Researcher: The target is the cyclin-dependent kinases regulatory subunit: MSRQPRLLSSSERARLEEFQEAIHYSTRYSDDTFEYRHVMLPKNMLKAIPRDYFNSETGTLRILLEEEWRGLGITQSLGWEHYETHAPEPHILLFKRNK

The starting binder is a nanobody: EVQLLESGGGEVQPGGSLRLSCAASGFTLSASTMSWYRQAPGKQREWVSTINTLGVDFYAESVKGRFTISRDNAKNTLYLQMSSLRAEDTAVYYCAAIGYIRVGGVLYKLPGGRYWGQGTLVTVKP

In silico complex, binder last:
């Protein structure tokens, strides 16, 4: 059974709205199996993300479910999966999708 | 050479305050995720607080609202401001770099995931 998403409250969503236009989406790249892209959040946006979206001890975003990263305002087509965080730059989310 | 040196521990009454310092040398502190841990006598080392490279801070439930992690990039120093101290806060406090350090322009992955300081003792009198 999959983990249940932690959905944002209306006040949490409101705090994040100012950042939406500044979210940056990379071009796609691929290997034999997957397409990849990364999504860069504005650095100040991380301070507005609820702390339970993080692995608190490491200070990195946890792997987010689709409903969770869409709730942050990330807009991309179906099939993308958040699969890794980049610890030195915690505002970058790495996504993969089946070709 | 990479070093972390904690200071500022001592004896304090319940309800009192202390500020711990952790001076880093040999790497850029602000380019690493930095944490405080503590170890009470006879217990396992436990996580207390983390500040990531973008300045987002995190706290264990037992210390939220009482402790504040911060850093001074010019002094290459990490701090833990502790207030409303309780007997259960008595421990040796350690600072640590988490995951990676940056030495000059080069990023190094830490073997074992952590690099530890020597520790500083905090005693809250009963």
């Amino acid at each position: 059974m999959s983990r249940q998403p932690r959905l944002l409250s209306s006040s949490e969503r409101a705090r994040l709205e100012e950042f939406q236009e500044a979210i940056h989406y990379s071009t796609r790249y691929s290997d034999d199996t997957f397409e990849y892209r990364h999504v860069m959040l504005p650095k100040n946006m991380l301070k507005a993300i609820p702390r339970d979206y993080f692995n608190s001890e490491t200070g990195t975003l946890r792997i987010l479910l689709e409903e969770e990263w869409r709730g942050l305002g990330i807009t991309q087509s179906l099939g993308w999966e958040h699969y890794e965080t980049h610890a030195p730059e915690p505002h970058i989310l790495l996504f993969k999708r089946n070709k | 050479e990479v070093q972390l040196l904690e200071s500022g521990g001592g004896e304090v009454q319940p309800g009192g305050s202390l500020r711990l310092s952790c001076a880093a040398s040999g790497f850029t502190l602000s380019a690493s995720t930095m944490s405080w841990y503590r170890q009470a006598p006879g217990k396992q080392r436990e996580w207390v607080s983390t500040i990531n490279t973008l300045g987002v801070d995190f706290y264990a439930e037992s210390v939220k609202g009482r402790f504040t992690i911060s850093r001074d990039n010019a002094k290459n120093t990490l701090y833990l401001q502790m207030s409303s101290l309780r007997a259960e806060d008595t421990a040796v406090y350690y600072c640590a770099a988490i995951g990676y350090i940056r030495v000059g322009g080069v990023l190094y992955k830490l073997p074992g995931g952590r690099y530890w300081g020597q520790g500083t003792l905090v005693t809250v009198k009963p």

Where do they meet?

Modeller: The site includes the target's helical residues K43, L46, K47 and R51, a loop from F54 to G59, and another around P88. The binder's Y37, W47, T50 and R114 surround target E57. Its CDR2 reaches across both loops and the helical residues, while CDR3 rests against target A87 and P88. Numbering is sequential along each chain, without an antibody scheme. All structures and binding effects here are computed, not measured.

Researcher: With the starting design as the current lead, does F58Y hurt binding?

Modeller: Yes, predicted binding suffers badly. The binder's F58 lies against target R51, F54, S56 and G59, whereas the tyrosine candidate has no reliable placement. Tyrosine adds only a hydroxyl, so this spot may lack room for it or a polar partner.

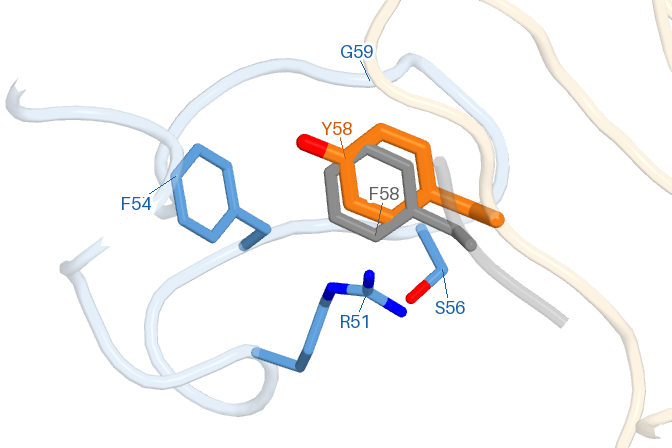
F58Y beside target R51, F54, S56 and G59, with the old side chain gray, the new one orange and target residues blue. Here and below, any dashes link polar atoms that lie close in one sampled model; a bond that most other predictions lack is treated as absent in the text.

Researcher: Is R114K tolerated without loss of affinity?

Modeller: Yes, predicted affinity is about unchanged, and the lead stays. The CDR3 arginine forms a salt bridge with target E57, which lysine only grazes, and binder Y100 also loses contact with target A87. That bridge appears dispensable.

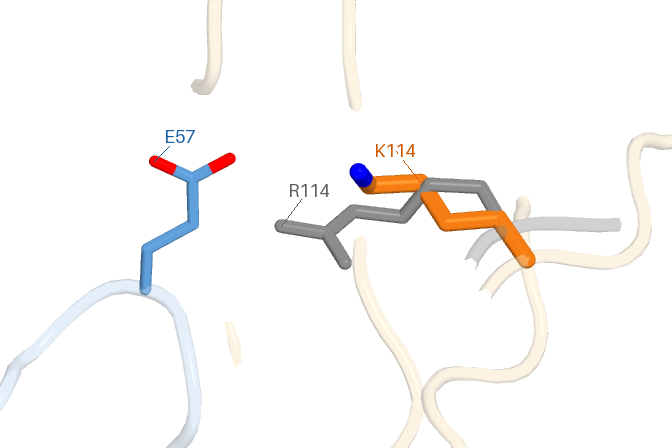
R114K beside target E57.

Researcher: Is T50L/D57Q a favourable change?

Modeller: No, it is predicted to be strongly unfavourable. Leucine touches target E57 and T58 but cannot make threonine's hydrogen bond to the E57 backbone, and binder Y37 loses its hold on E57. Glutamine keeps the backbone hydrogen bond to target R51 but gives up the salt bridge. Either replacement could be responsible.

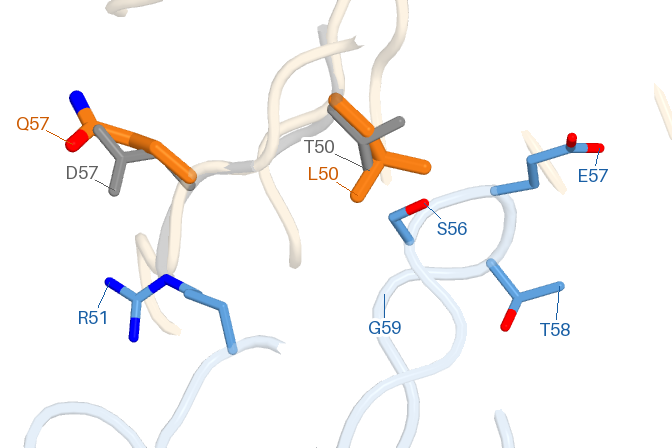
T50L/D57Q with target R51 and S56 to G59.

Researcher: Up, down or flat: how does S35I/F58R affect binding?

Modeller: Sharply down, in the prediction. S35 in CDR1 only brushes target E57, while F58 supplies an aromatic face that a flexible, charged arginine may replace poorly, especially beside target R51. The candidate cannot be placed with confidence, so the cause remains uncertain.

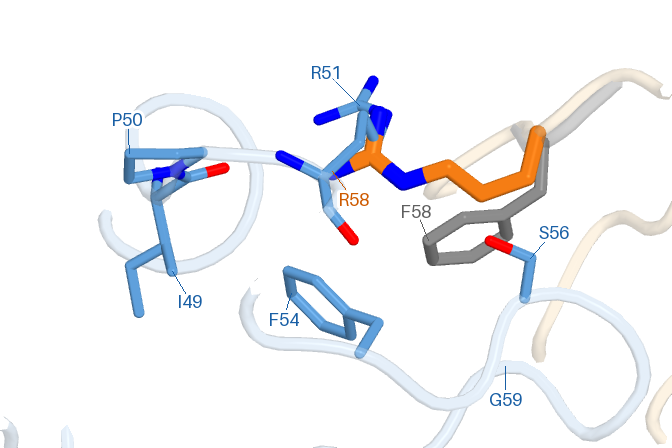
F58R laid onto the earlier design's pose, near target R51, F54, S56 and G59.

Researcher: Does binding get worse or better with T50Q?

Modeller: Much worse, the prediction says. The binder's T50 fits against target E57 and hydrogen-bonds to its backbone; with glutamine, no dependable arrangement emerges. Polarity alone seems insufficient, and threonine's short reach probably matters.

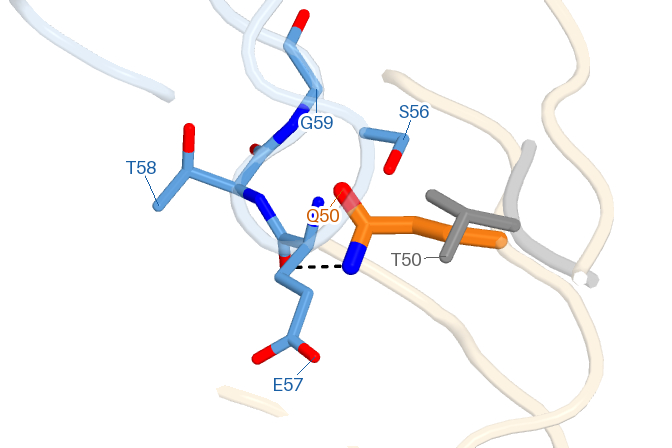
T50Q beside target S56, E57, T58 and G59.

Researcher: Would V56I/F58E compromise the hold on the target?

Modeller: Yes, the modelled hold is far weaker. In the lead, V56 nestles against target L46, K47 and R51, next to the patch under binder F58. This candidate's binding geometry is unresolved. Trading the ring for a carboxylate plausibly removes useful packing, though isoleucine's bulk may contribute.

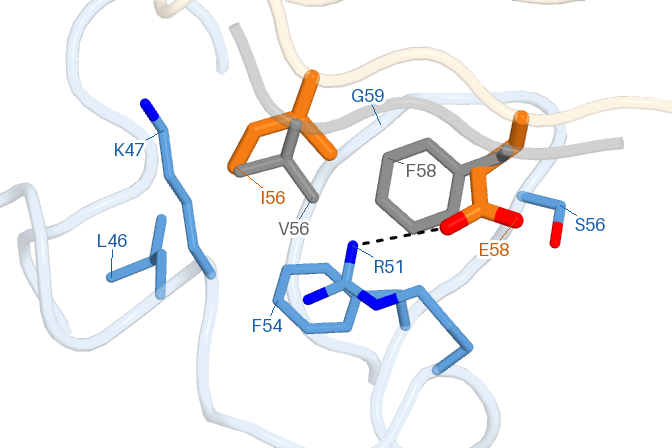
V56I/F58E with target L46, K47, R51, F54, S56 and G59.

Researcher: Does D57G hurt binding?

Modeller: Yes, it hurts predicted binding. The binder's D57 holds target R51 through a salt bridge and a backbone hydrogen bond, while glycine scarcely reaches it. Binder V56 also leaves target L46 and K47, suggesting that glycine's flexibility loosens this stretch of CDR2.

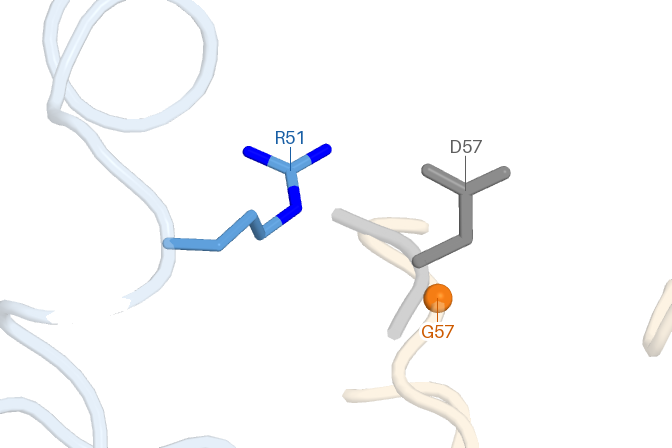
D57G beside target R51.

Researcher: Is T33Q/T50Y tolerated without loss of affinity?

Modeller: No, computed affinity falls steeply. T33 in CDR1 lightly touches target T58, and T50 bonds to the target's E57 backbone. With both enlarged, no trustworthy complex forms in the prediction. Crowding of that loop is a reasonable guess, though neither replacement is isolated.

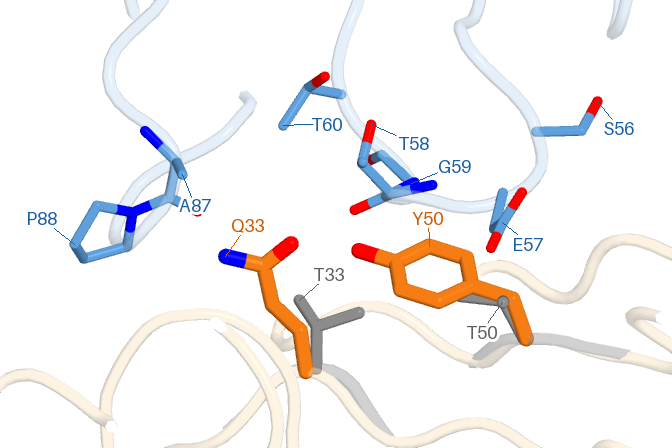
T33Q/T50Y laid onto the earlier design's pose, near target S56 to T60, A87 and P88.

Researcher: Is T50Q/L107K favourable for binding?

Modeller: No, it is modelled as very unfavourable. Besides changing T50 next to target E57, it puts a charge where CDR3's L107 leans on target P88. The new contacts cannot be read reliably. T50Q alone does similar damage, so this says little about lysine.

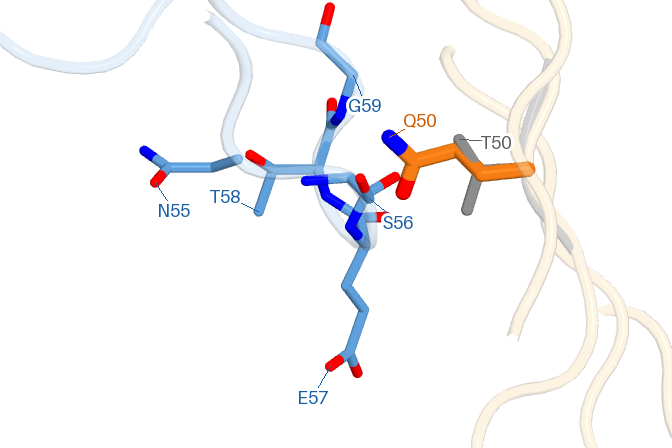
T50Q laid onto the earlier design's pose, near target N55 to G59.

Researcher: Is binding up, down or flat with V56L/D57R?

Modeller: Flat, as predicted, so the starting design remains the current lead. Leucine keeps valine's contacts with target L46 and K47 and trades R51 for F54. Arginine loses aspartate's bonds to target R51 and hardly meets it. Leucine may compensate, or those bonds may not be essential.

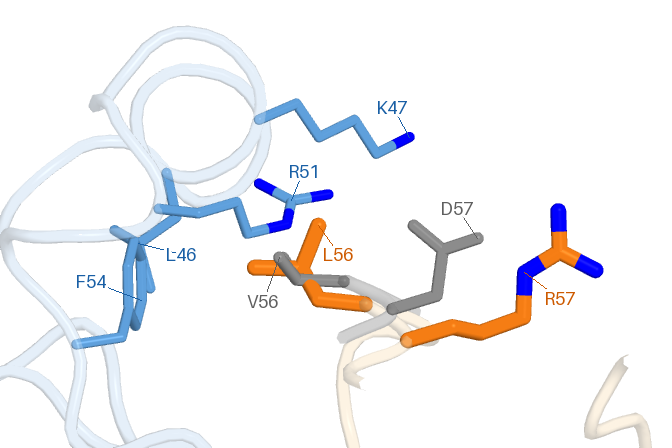
V56L/D57R with target L46, K47, R51 and F54.

Researcher: Is binding worse or better with T53F/L54Y?

Modeller: It is expected to be worse. Phenylalanine loses T53's hydrogen bond to the target's P88 backbone and finds no lasting contact. Tyrosine keeps L54's contacts with target K43, L46, P90 and H91, adding a hydrogen bond to H91. However, binder Y100 leaves target A87, and binder R114 loses its bridge to E57. The added rings may shift how the binder sits.

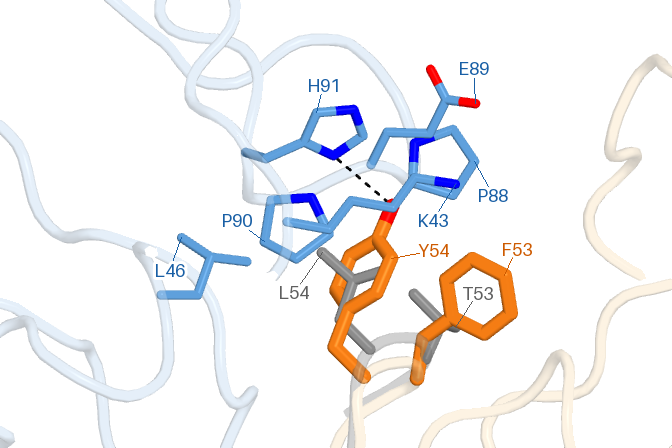
T53F/L54Y with target K43, L46 and P88 to H91.

Researcher: Would A31I/L54A compromise the hold?

Modeller: Unlikely; the predicted hold tightens, and this becomes the current lead. Position 31 in CDR1 has no stable target contact before or after. Alanine at 54 keeps target K43 and L46 but releases P90 and H91, while binder R102 gains a salt bridge to target E89. A smaller side chain may let CDR2 settle better, but the credit cannot be divided.

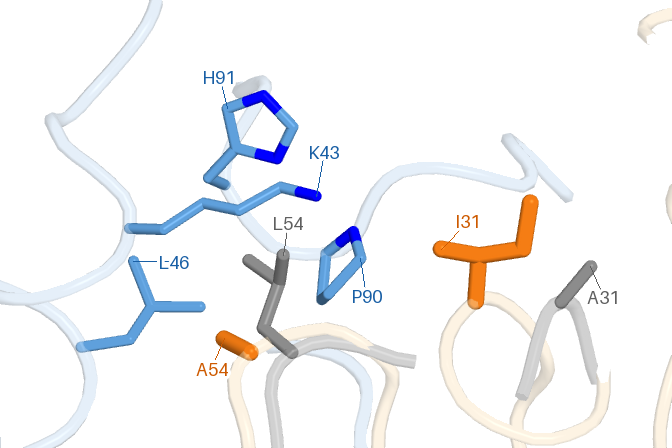
A31I/L54A with target K43, L46, P90 and H91.

Researcher: Does L107Y hurt this lead's binding?

Modeller: No, it helps predicted binding and is carried forward. Leucine touches target P88, while tyrosine extends to E89, and aromatic rings often sit well against proline. Binder T53 also gains packing and a backbone-directed hydrogen bond at target P88. The improvement comes despite binder A54 leaving target L46, and binder R102 and R114 losing their salt bridges.

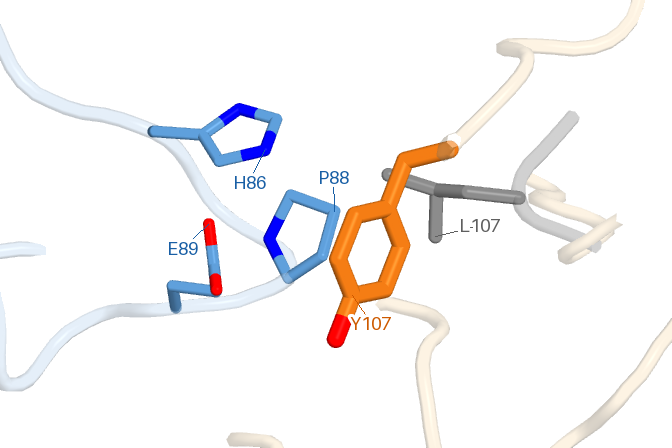
L107Y beside target H86, P88 and E89.

Researcher: Is A54Y tolerated without loss of affinity?

Modeller: No, predicted affinity drops. Alanine now touches only target K43; tyrosine adds L46, P90 and H91, with a hydrogen bond to H91. These richer contacts do not explain the loss, although bulk here may carry a cost in fit.

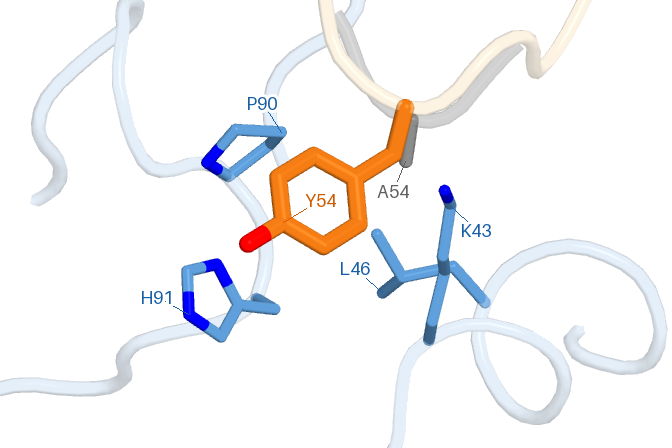
A54Y beside target K43, L46, P90 and H91.

Researcher: Is T33V/T53A a favourable change?

Modeller: Yes, it is computed to be favourable, and both replacements join the current lead. Valine rests on target T58, as threonine does in the preceding lead. Alanine gives up the hydrogen bond to target P88 but fits against P88 and P90. Binder N52 gains contact with target P90, and binder Y100 with A87. Small nonpolar groups may allow closer seating, though their separate effects are unknown.

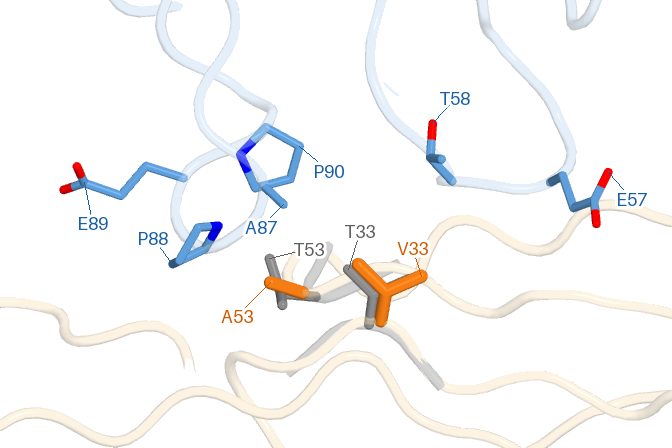
T33V/T53A with target E57, T58 and A87 to P90.

Researcher: Up, down or flat: what does the reversal Y107L do?

Modeller: Predicted binding goes far down. In this lead, tyrosine spans target H86, P88 and E89, while leucine misses H86. That supports the idea that this loop suits a broad aromatic side chain.

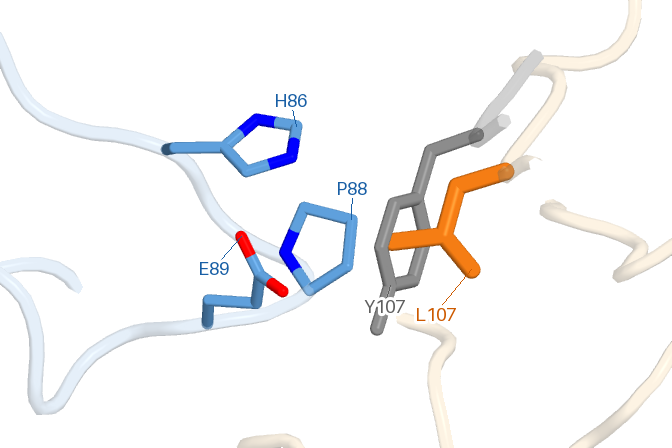
Y107L beside target H86, P88 and E89.

Researcher: Does binding get worse or better with N52H?

Modeller: Far worse, by prediction. Histidine still touches target G59 and P90 but lacks asparagine's hydrogen bond to the G59 backbone, and binder Y107 loses target H86. The ring probably cannot reproduce the compact amide's geometry between the loops.

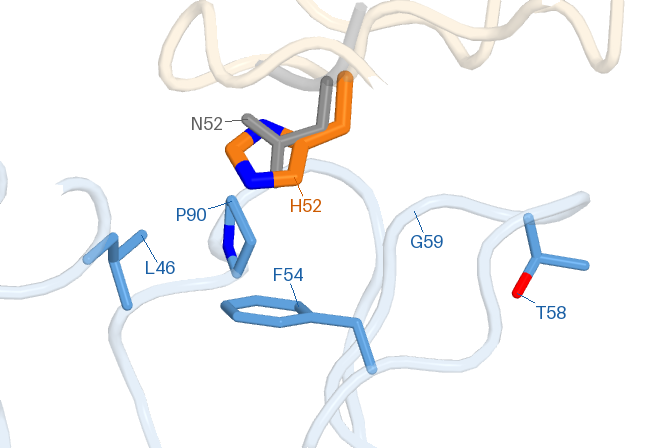
N52H with target L46, F54, T58, G59 and P90.

Researcher: Would V33R compromise the hold?

Modeller: Yes, the expected hold weakens greatly. Arginine still meets target T58, but binder A53, Y100 and Y107 lose target P88, A87 and H86, respectively. The long, charged side chain may wedge that loop away.

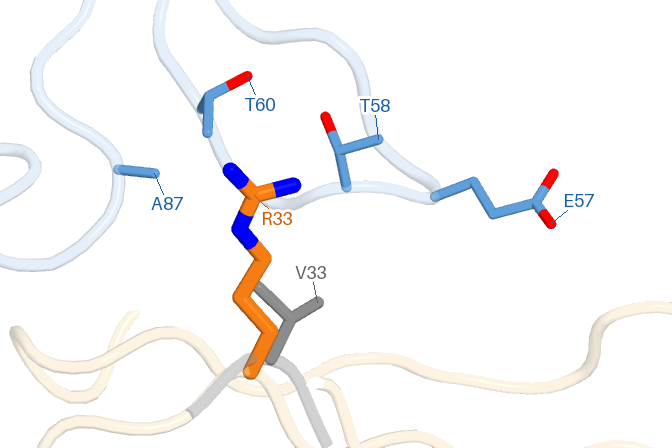
V33R with target E57, T58, T60 and A87.

Researcher: Which design is best overall?

Modeller: The one carrying A31I/T33V/T53A/L54A/L107Y. Its predicted binding is far better than the starting design's, and its interface is modelled with confidence. Its sequence is: EVQLLESGGGEVQPGGSLRLSCAASGFTLSISVMSWYRQAPGKQREWVSTINAAGVDFYAESVKGRFTISRDNAKNTLYLQMSSLRAEDTAVYYCAAIGYIRVGGVYYKLPGGRYWGQGTLVTVKP

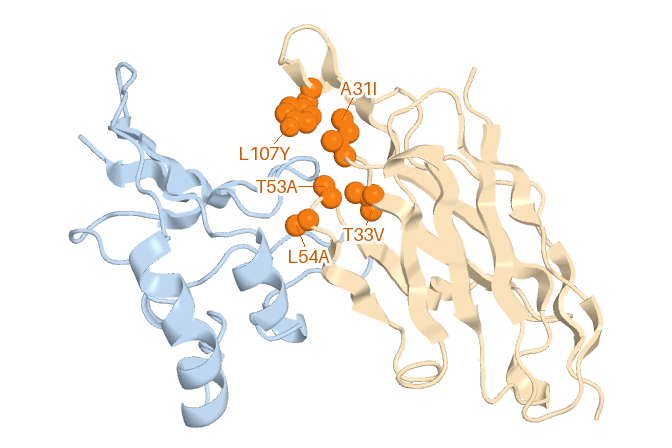
The final complex, with the target pale blue, the binder pale orange and side chains that differ from the start as orange spheres.

Researcher: What does this target want from a binder?

Modeller: The predictions favor short polar side chains at binder T50 and N52, bonding to the backbone of target E57 and G59, with phenylalanine at 58 alongside. Framework Y37 and W47 also cradle target E57, though no candidate varies them. Against the target's P88 loop, the predictions favor tyrosine at 107, beside binder Y100, and compact nonpolar residues at 33, 53 and 54, although those compact residues arrive in paired replacements. Near the helical residues, binder V56 with D57 serves, and leucine with arginine does about as well.

The predictions argue against enlarging binder positions 33, 50, 52 or 54, putting glycine at 57, or replacing F58 even with tyrosine. Fit against the target's loops appears to matter more than extra contacts or the salt bridges from CDR3.